# A nanobody against 3-methyl-2-oxobutanoate hydroxymethyltransferase

The surface this nanobody covers combines a helix, the loop after it and several neighbouring strands, mixing hydrophobic side chains with polar and charged ones. It belongs to 3-methyl-2-oxobutanoate hydroxymethyltransferase from Flavobacterium. Every structure and every statement about binding here comes from computation, not measurement.

Target sequence: MKKLFFVFFLVTNVIRAQEIEPKNVIENFFNGFHKKDTLALRATTHKDIVMQSVAKTKEGNKVTTESFSNFLKSIKSLPENLVFEERILDYKVQSDGLLAHVWTPYEFYVNGNLSHKGTNSFTLVKEKEQWVIIHIIDTRMR

Starting nanobody: DVQLQASGGGSVQAGGSLRLSCVASQNLDIVVFLGWYRQVPGSQRERVALIADTSTYYAGSVEGRFTISRDNAKNSIYLQMNNLKPEDSAVYYCRAMFSFDYWGQGTQVTVSS

This is the structural model for those sequences.
Amino acid sequence: MKKLFFVFFLVTNVIRAQEIEPKNVIENFFNGFHKKDTLALRATTHKDIVMQSVAKTKEGNKVTTESFSNFLKSIKSLPENLVFEERILDYKVQSDGLLAHVWTPYEFYVNGNLSHKGTNSFTLVKEKEQWVIIHIIDTRMR
Amino acid sequence: DVQLQASGGGSVQAGGSLRLSCVASQNLDIVVFLGWYRQVPGSQRERVALIADTSTYYAGSVEGRFTISRDNAKNSIYLQMNNLKPEDSAVYYCRAMFSFDYWGQGTQVTVSS
């Protein structure tokens, strides 16, 4: 006499989409930046990305806004043998699974020489299982 | 935002000299890239000279004849052009990359033989 023991294994088919975390998206952005790879840069960003910068001036702090397409054109217009590096000193990440923020103090090097320092603030959103950058604002100081 | 005013263009005989000036509306101290570009009608804008921090870059066609410099106290960049040739005739644009890229309105240089 077979006693049928029903063990219900809930086989959840965990379809793991390869999710790139907010920090990895920022790392990919900087890798694209350092390589002057505008396609790689575009791939990390939302189509409606806003880019801003804060500069200290004699009249106080000034905020500027620039289109991402103009930023890409600027990168393309630099000499190919010019080497620059935005060296990220830390990644402070906050996320609720839909919205993320990444705070990155940095040093900027041109041909191996320190040019300036500052901080980036990145806002990312999750769109179709992919984190993309929707806002960048930075500071620059000597 | 940042405005660049280019000047110093004009007409000159071959072998002559001109000095281009570009005045910025903001302090240039934190500007990483400063340069001069030129364009003839029907061509793409080409880099003539660039300052990247402490390094300078020149197009091969102008090396030894042109000198780029900056004067942060005057918020200015300069292009000294010596031994000018007819092929140097173009509109010359200054460039400053502060946070983003800014361009002057251009100044015409015409070199006659």
């Amino acid at each position: 006499m077979k006693k049928l023991f029903f063990v219900f294994f809930l086989v959840t088919n965990v379809i793991r989409a390869q999710e790139i975390e907010p920090k990895n998206v920022i790392e990919n952005f900087f890798n694209g930046f350092h390589k002057k790879d505008t396609l790689a840069l575009r791939a990390t960003t939302h189509k409606d990305i806003v880019m801003q910068s804060v500069a200290k001036t004699k009249e106080g702090n000034k905020v500027t806004t620039e289109s991402f397409s103009n930023f890409l054109k600027s990168i393309k217009s630099l000499p190919e043998n010019l080497v620059f590096e935005e060296r990220i000193l830390d990644y402070k990440v906050q996320s609720d699974g839909l919205l993320a923020h990444v705070w990155t103090p940095y040093e900027f090097y041109v041909n191996g020489n320190l040019s300036h320092k500052g901080t980036n603030s990145f806002t990312l959103v999750k769109e179709k299982e992919q984190w993309v950058i929707i806002h960048i604002i930075d500071t620059r100081m000597r | 935002d940042v405005q660049l005013q280019a000047s110093g263009g004009g007409s000159v005989q071959a072998g002559g000299s001109l000095r281009l000036s570009c005045v910025a509306s903001q302090n240039l101290d934190i500007v990483v890239f400063l340069g001069w570009y030129r364009q003839v009608p029907g061509s793409q804008r080409e880099r003539v000279a660039l300052i990247a921090d402490t390094s300078t870059y020149y197009a091969g066609s102008v090396e030894g004849r042109f000198t780029i410099s900056r004067d942060n106290a005057k918020n200015s960049i300069y292009l000294q052009m010596n031994n000018l040739k007819p092929e140097d005739s173009a509109v010359y644009y200054c460039r400053a990359m502060f946070s983003f890229d800014y361009w002057g309105q251009g100044t015409q240089v015409t070199v006659s033989s």

Numbering runs sequentially along each chain and follows no antibody scheme. Each step alters the working design, the best-ranked binder so far, mainly in its binding loops, CDR1, CDR2 and CDR3.

## CDR2 and the target's V110 to S115 stretch

Step 1. What follows from changing the binder's Q to R at position 26, V to L at position 31 and A to H at position 52?

Prediction: The variant ranks worse, so the starting design stays. Binder H52 leaves target L82 for V110 and S115, while binder D53 loses its packing on target V110. Binder R26 sits near target K62, where repulsion between positive charges may contribute.

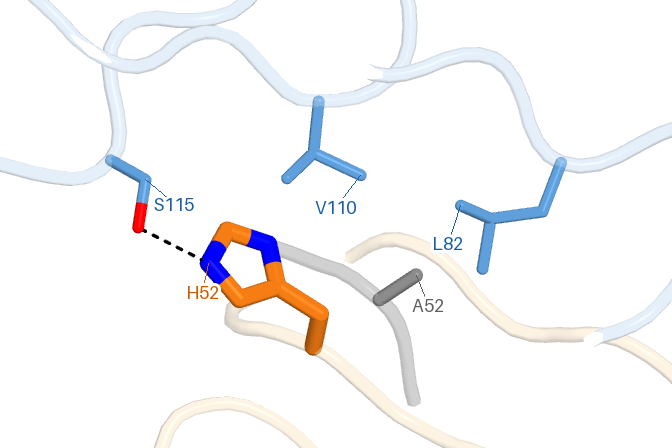
A to H at position 52, with the old side chain gray, the new one orange, and target L82, V110 and S115 blue. Dashes in these pictures mark polar contacts in a single prediction; a bond that most other predictions lack is treated as absent in the text.

Step 2. How does the binder fare with A to R at position 52 and S to A at position 55?

Prediction: Predicted affinity decreases sharply. The variant cannot be placed reliably, so its contacts are unknown. Arginine may be too bulky where alanine meets target L82, and binder A55 lacks the hydroxyl for a hydrogen bond to target N111.

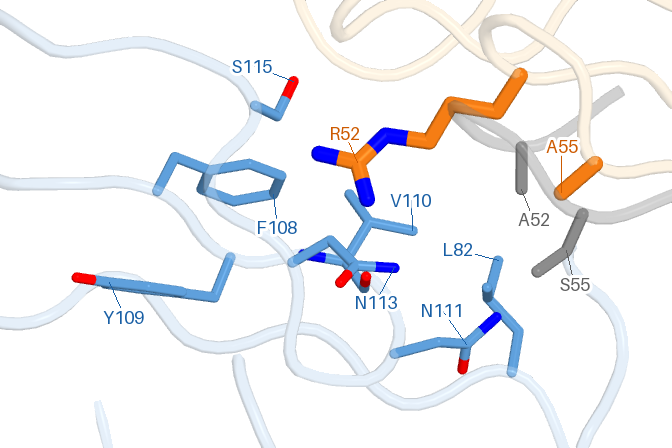
A to R at position 52 and S to A at position 55, overlaid on the earlier pose near target L82, V110 and N111.

## The loops around target R140, N111 and E66

Step 3. What is the effect of I to F at position 30, S to D at position 55 and S to G at position 99?

Prediction: The set is predicted to be advantageous and becomes the working design. Binder I30 only grazes the target, whereas F30 lies against target A55, R140, M141 and R142, plausibly because a broad ring covers long side chains well. Binder D55 keeps the hydrogen bond to target N111. Binder G99 gives up a bond to target S53 and uses its backbone to bond target T64.

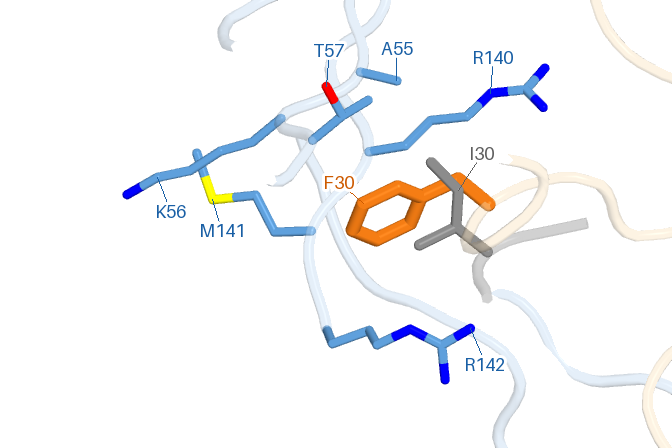
I to F at position 30, beside target A55, R140, M141 and R142.

Step 4. What happens with F to R at position 30 and D to G at position 53?

Prediction: The pair is predicted to destabilize the complex strongly. Binder R30 merely brushes target R142, and binder G53 loses the hydrogen bond to target S115. Trading a packed ring for a positive charge near target arginines is a likely cost, though neither substitution is tested alone.

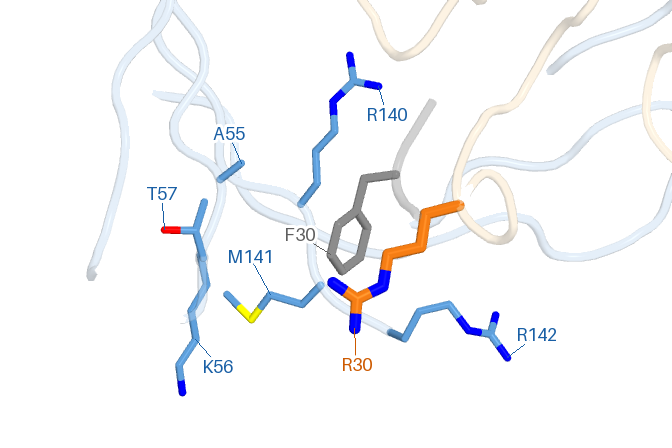
F to R at position 30, beside target R140, M141 and R142.

Step 5. Where do D to G at position 29, D to L at position 55 and F to W at position 100 leave the binder?

Prediction: It ranks far worse. Binder L55 touches target N111, but its side chain cannot hydrogen-bond. Binder W100 still meets target T64 but loses the backbone bond to target E66. These missing bonds may explain the drop, since position 29 hardly engages the target either way.

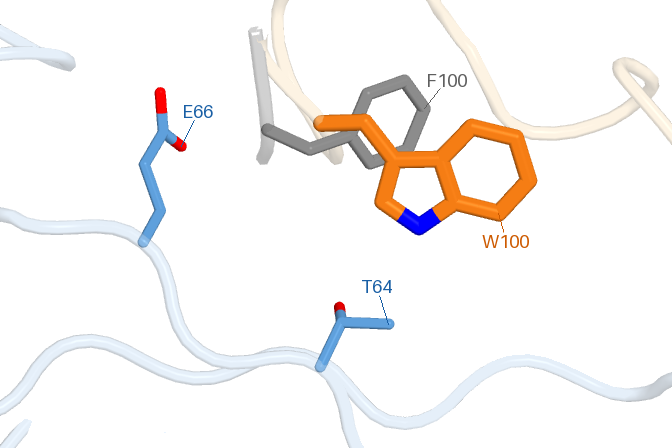
F to W at position 100, with target T64 and E66.

Step 6. What results from L to F at position 50, R to Y at position 95 and F to D at position 100?

Prediction: Predicted affinity decreases. Binder F50 adds contact with target L78, and binder D100 bonds to the backbone of target S67. However, position 95 loses its bond to target S77, and binder F98 parts from target F33, F108 and R140. The losses appear to outweigh the gains.

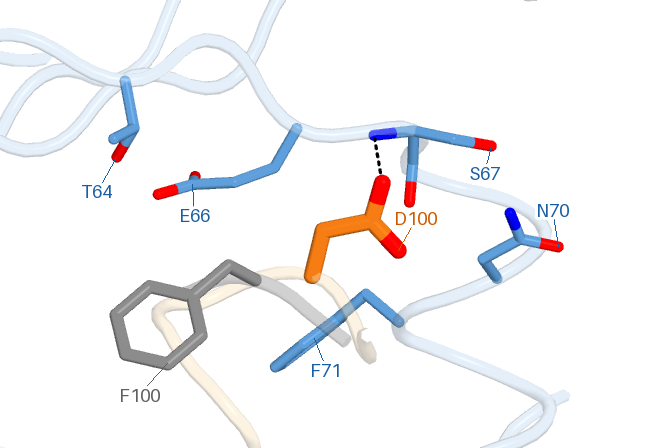
F to D at position 100, with target T64, E66 and S67.

## The interface rim and the target helix

Step 7. How do D to G at position 53 and Y to S at position 102 affect the complex?

Prediction: They are predicted to stabilize it, and both are carried forward. Binder D53 contacts target V110 and S115, and binder Y102 skims target T64, but neither replacement makes a lasting contact. Elsewhere, binder F30 gains packing on target H116 and a backbone bond to R140, while binder R95 and F100 lose hydrogen bonds. The contacts do not clearly explain the gain.

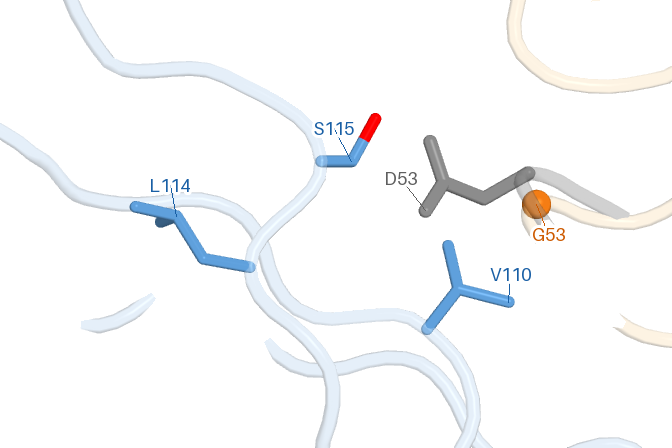
D to G at position 53, near target V110, L114 and S115.

Step 8. What comes of D to S at position 55 and M to F at position 97?

Prediction: Predicted affinity increases, and the working design takes both substitutions. Binder S55 retains the bond to target N111. Binder F97 rests on target S74 and L78, as methionine does, but its rigid ring may steady CDR3. Consistent with this, the backbones of binder F98 and G99 now bond to target E66, and binder R95 bonds to target S74.

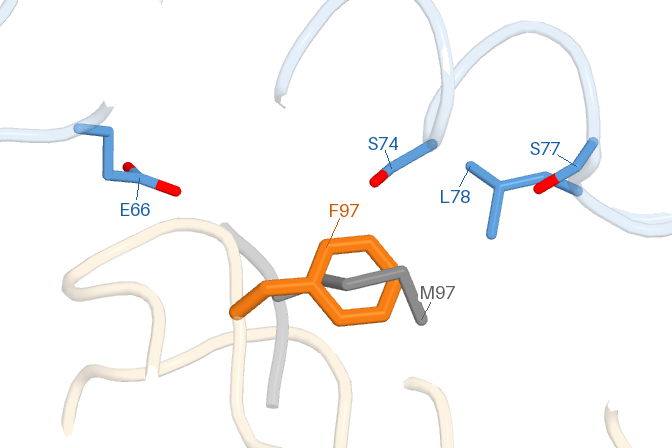
M to F at position 97, with target E66, S74, S77 and L78.

## Aromatic contacts near target M141 and P79

Step 9. What do F to Y at position 30, S to Y at position 55 and D to P at position 101 do?

Prediction: Together they are predicted to be damaging. Binder Y30 gains a hydrogen bond to target K56 but loses its backbone bond to R140, and binder Y55 bonds to target N113 instead of N111. Proline removes a negative charge near target E66 yet may distort CDR3, as binder F98 loses contacts with target E66 and F108.

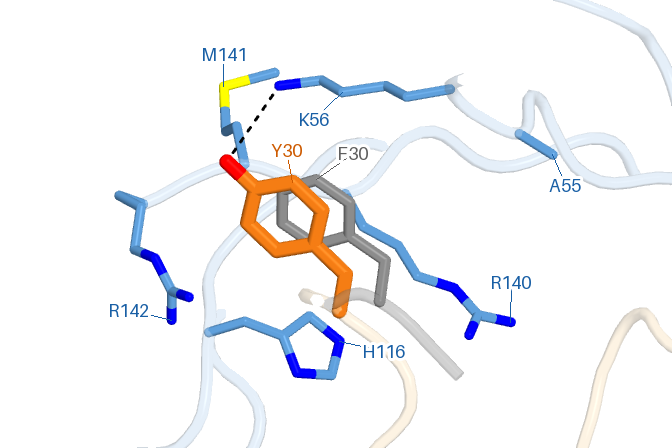
F to Y at position 30, with target K56, R140, M141 and R142.

Step 10. How does the binder respond to L to N at position 50 and Y to V at position 57?

Prediction: It ranks much worse. Binder L50 and Y57 both cover target P79, a contact that polar N50 scarcely makes and short V57 loses. The bonds from binder positions 55 and 57 to target N111 also disappear. Tyrosine probably suits this spot by supplying both a ring and a hydroxyl.

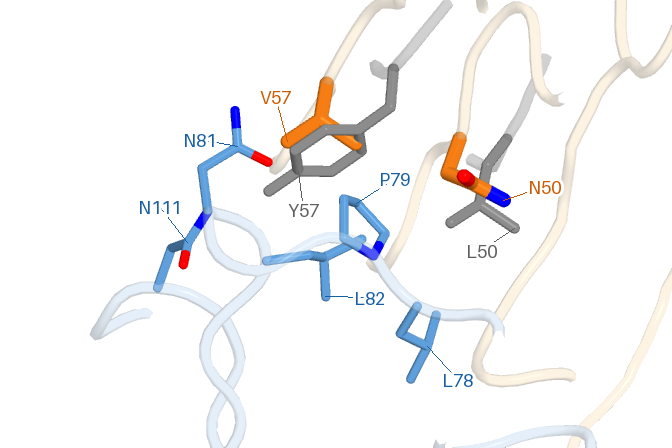
Y to V at position 57 and L to N at position 50, with target P79, N81, L82 and N111.

## CDR3 and the target's phenylalanines

Step 11. What is the outcome of R to Y at position 95 and F to E at position 98?

Prediction: Predicted affinity decreases greatly. Binder F98 nestles against target F33, F71 and F108, whereas E98 contacts only target R140. A carboxylate is presumably unwelcome among those nonpolar rings. Binder Y95 also loses the hydrogen bond to target S74.

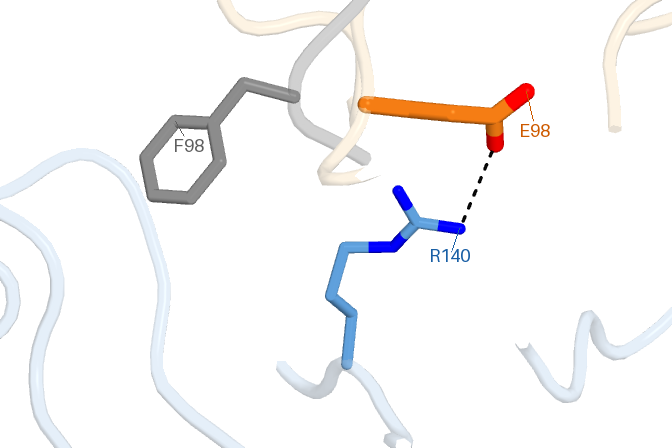
F to E at position 98 near target R140, with the old binder overlaid on the new pose.

Step 12. What about A to I at position 52, R to N at position 95 and F to I at position 98?

Prediction: The combination is predicted to be severely damaging. Binder N95 still bonds to target S74, and binder I52 adds contacts with target P79 and V110, but binder I98 no longer reaches target F71 or F108. Binder T54 and S55 lose their hydrogen bonds, perhaps because I52 crowds CDR2.

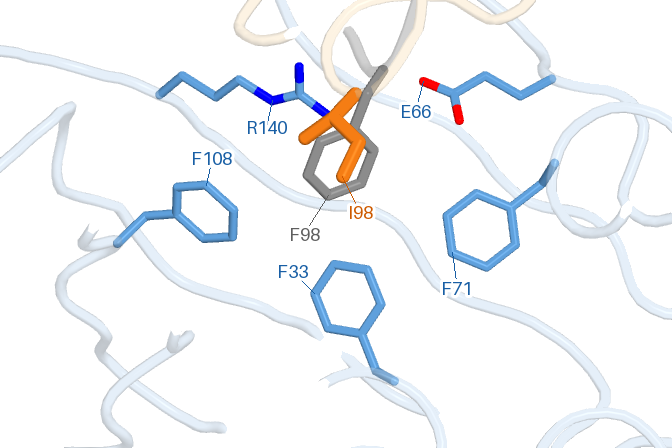
F to I at position 98, with target F33, F71 and F108.

## CDR1 and the target's C-terminus

Step 13. How do F to L at position 30 and R to G at position 95 compare with the working design?

Prediction: The variant ranks worse. Binder L30 keeps the packing along target R140 to R142 but not the backbone bond to R140. Binder G95 has no side chain to reach target S74. Either loss could matter.

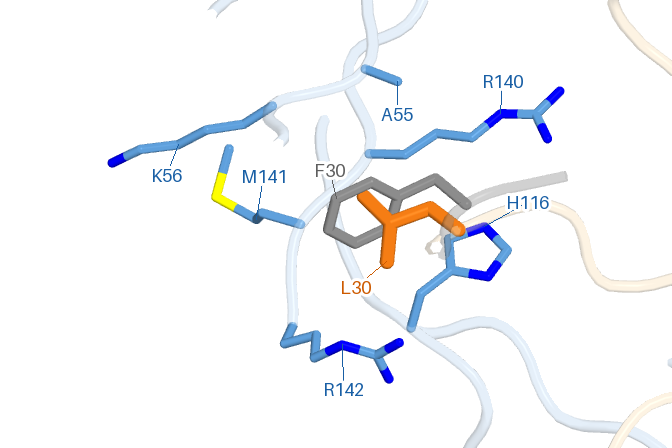
F to L at position 30, beside target R140, M141 and R142.

Step 14. What follows from F to S at position 30 and D to S at position 101?

Prediction: These are predicted to destabilize the complex greatly. Binder S30 preserves the backbone bond to target R140 but loses the ring's packing. Binder S101 removes a like charge beside target E66, apparently without making up for that loss.

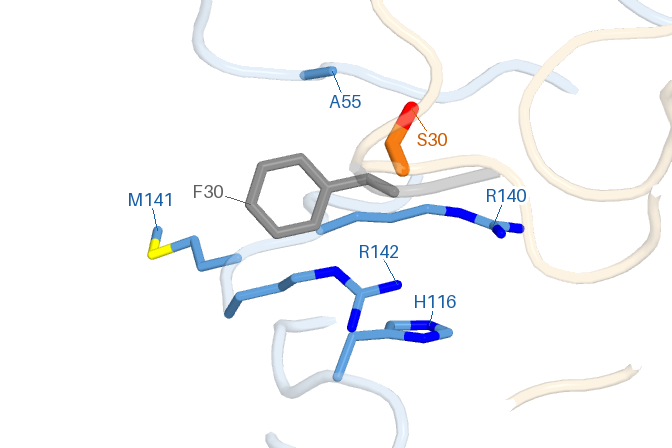
F to S at position 30, beside target R140, M141 and R142.

Step 15. What happens when F to S at position 30 accompanies F to M at position 97?

Prediction: Predicted affinity decreases steeply. Binder S30 holds target R140 but not M141 or R142, and binder M97 touches target S74 but not L78. The CDR3 backbone bonds to target E66 also vanish, suggesting that the rings help seat the loops.

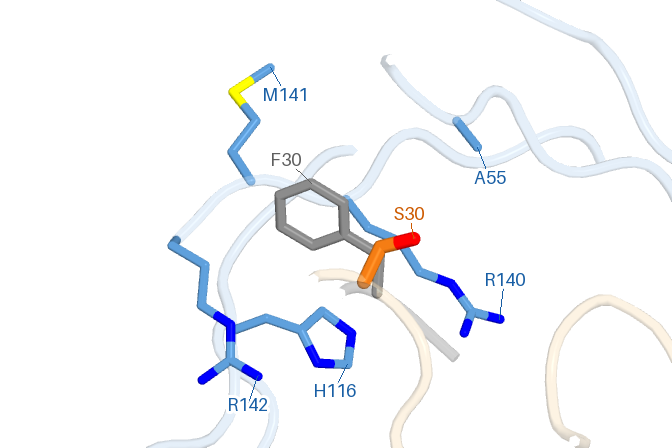
F to S at position 30, with target H116 and R140 to R142.

## The whole interface

The best design is the one from step 8, which ranks far better than the start and has a confidently predicted interface. It carries F30, G53, F97, G99 and S102, with position 55 back to serine.

Final sequence: DVQLQASGGGSVQAGGSLRLSCVASQNLDFVVFLGWYRQVPGSQRERVALIAGTSTYYAGSVEGRFTISRDNAKNSIYLQMNNLKPEDSAVYYCRAFFGFDSWGQGTQVTVSS

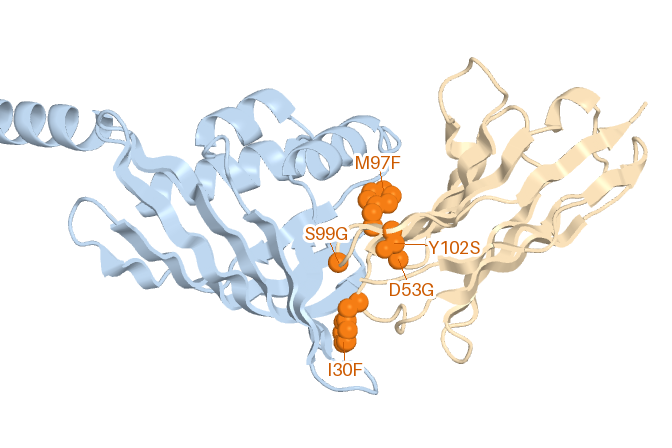
The final complex, with the target pale blue, the binder pale orange and side chains that differ from the start as orange spheres.

Because substitutions always come in groups, preferences at single positions are inferences. The predictions favor phenylalanine at binder position 30 against target R140 to R142, at 98 against target F33, F71 and F108, and at 97 on the helix. They also favor keeping binder L50 and Y57 over target P79, and binder F100 on target T64.

Around this packing, the favored design makes hydrogen bonds from binder S55 and Y57 to target N111, from binder R95 to target S74, and from the CDR3 backbone to target T64 and E66. Small residues appear to suit binder positions 52, 53 and 99. The predictions argue against bulk at 52 or 55, against replacing R95, and especially against small or charged side chains at 30 and smaller or charged ones at 98.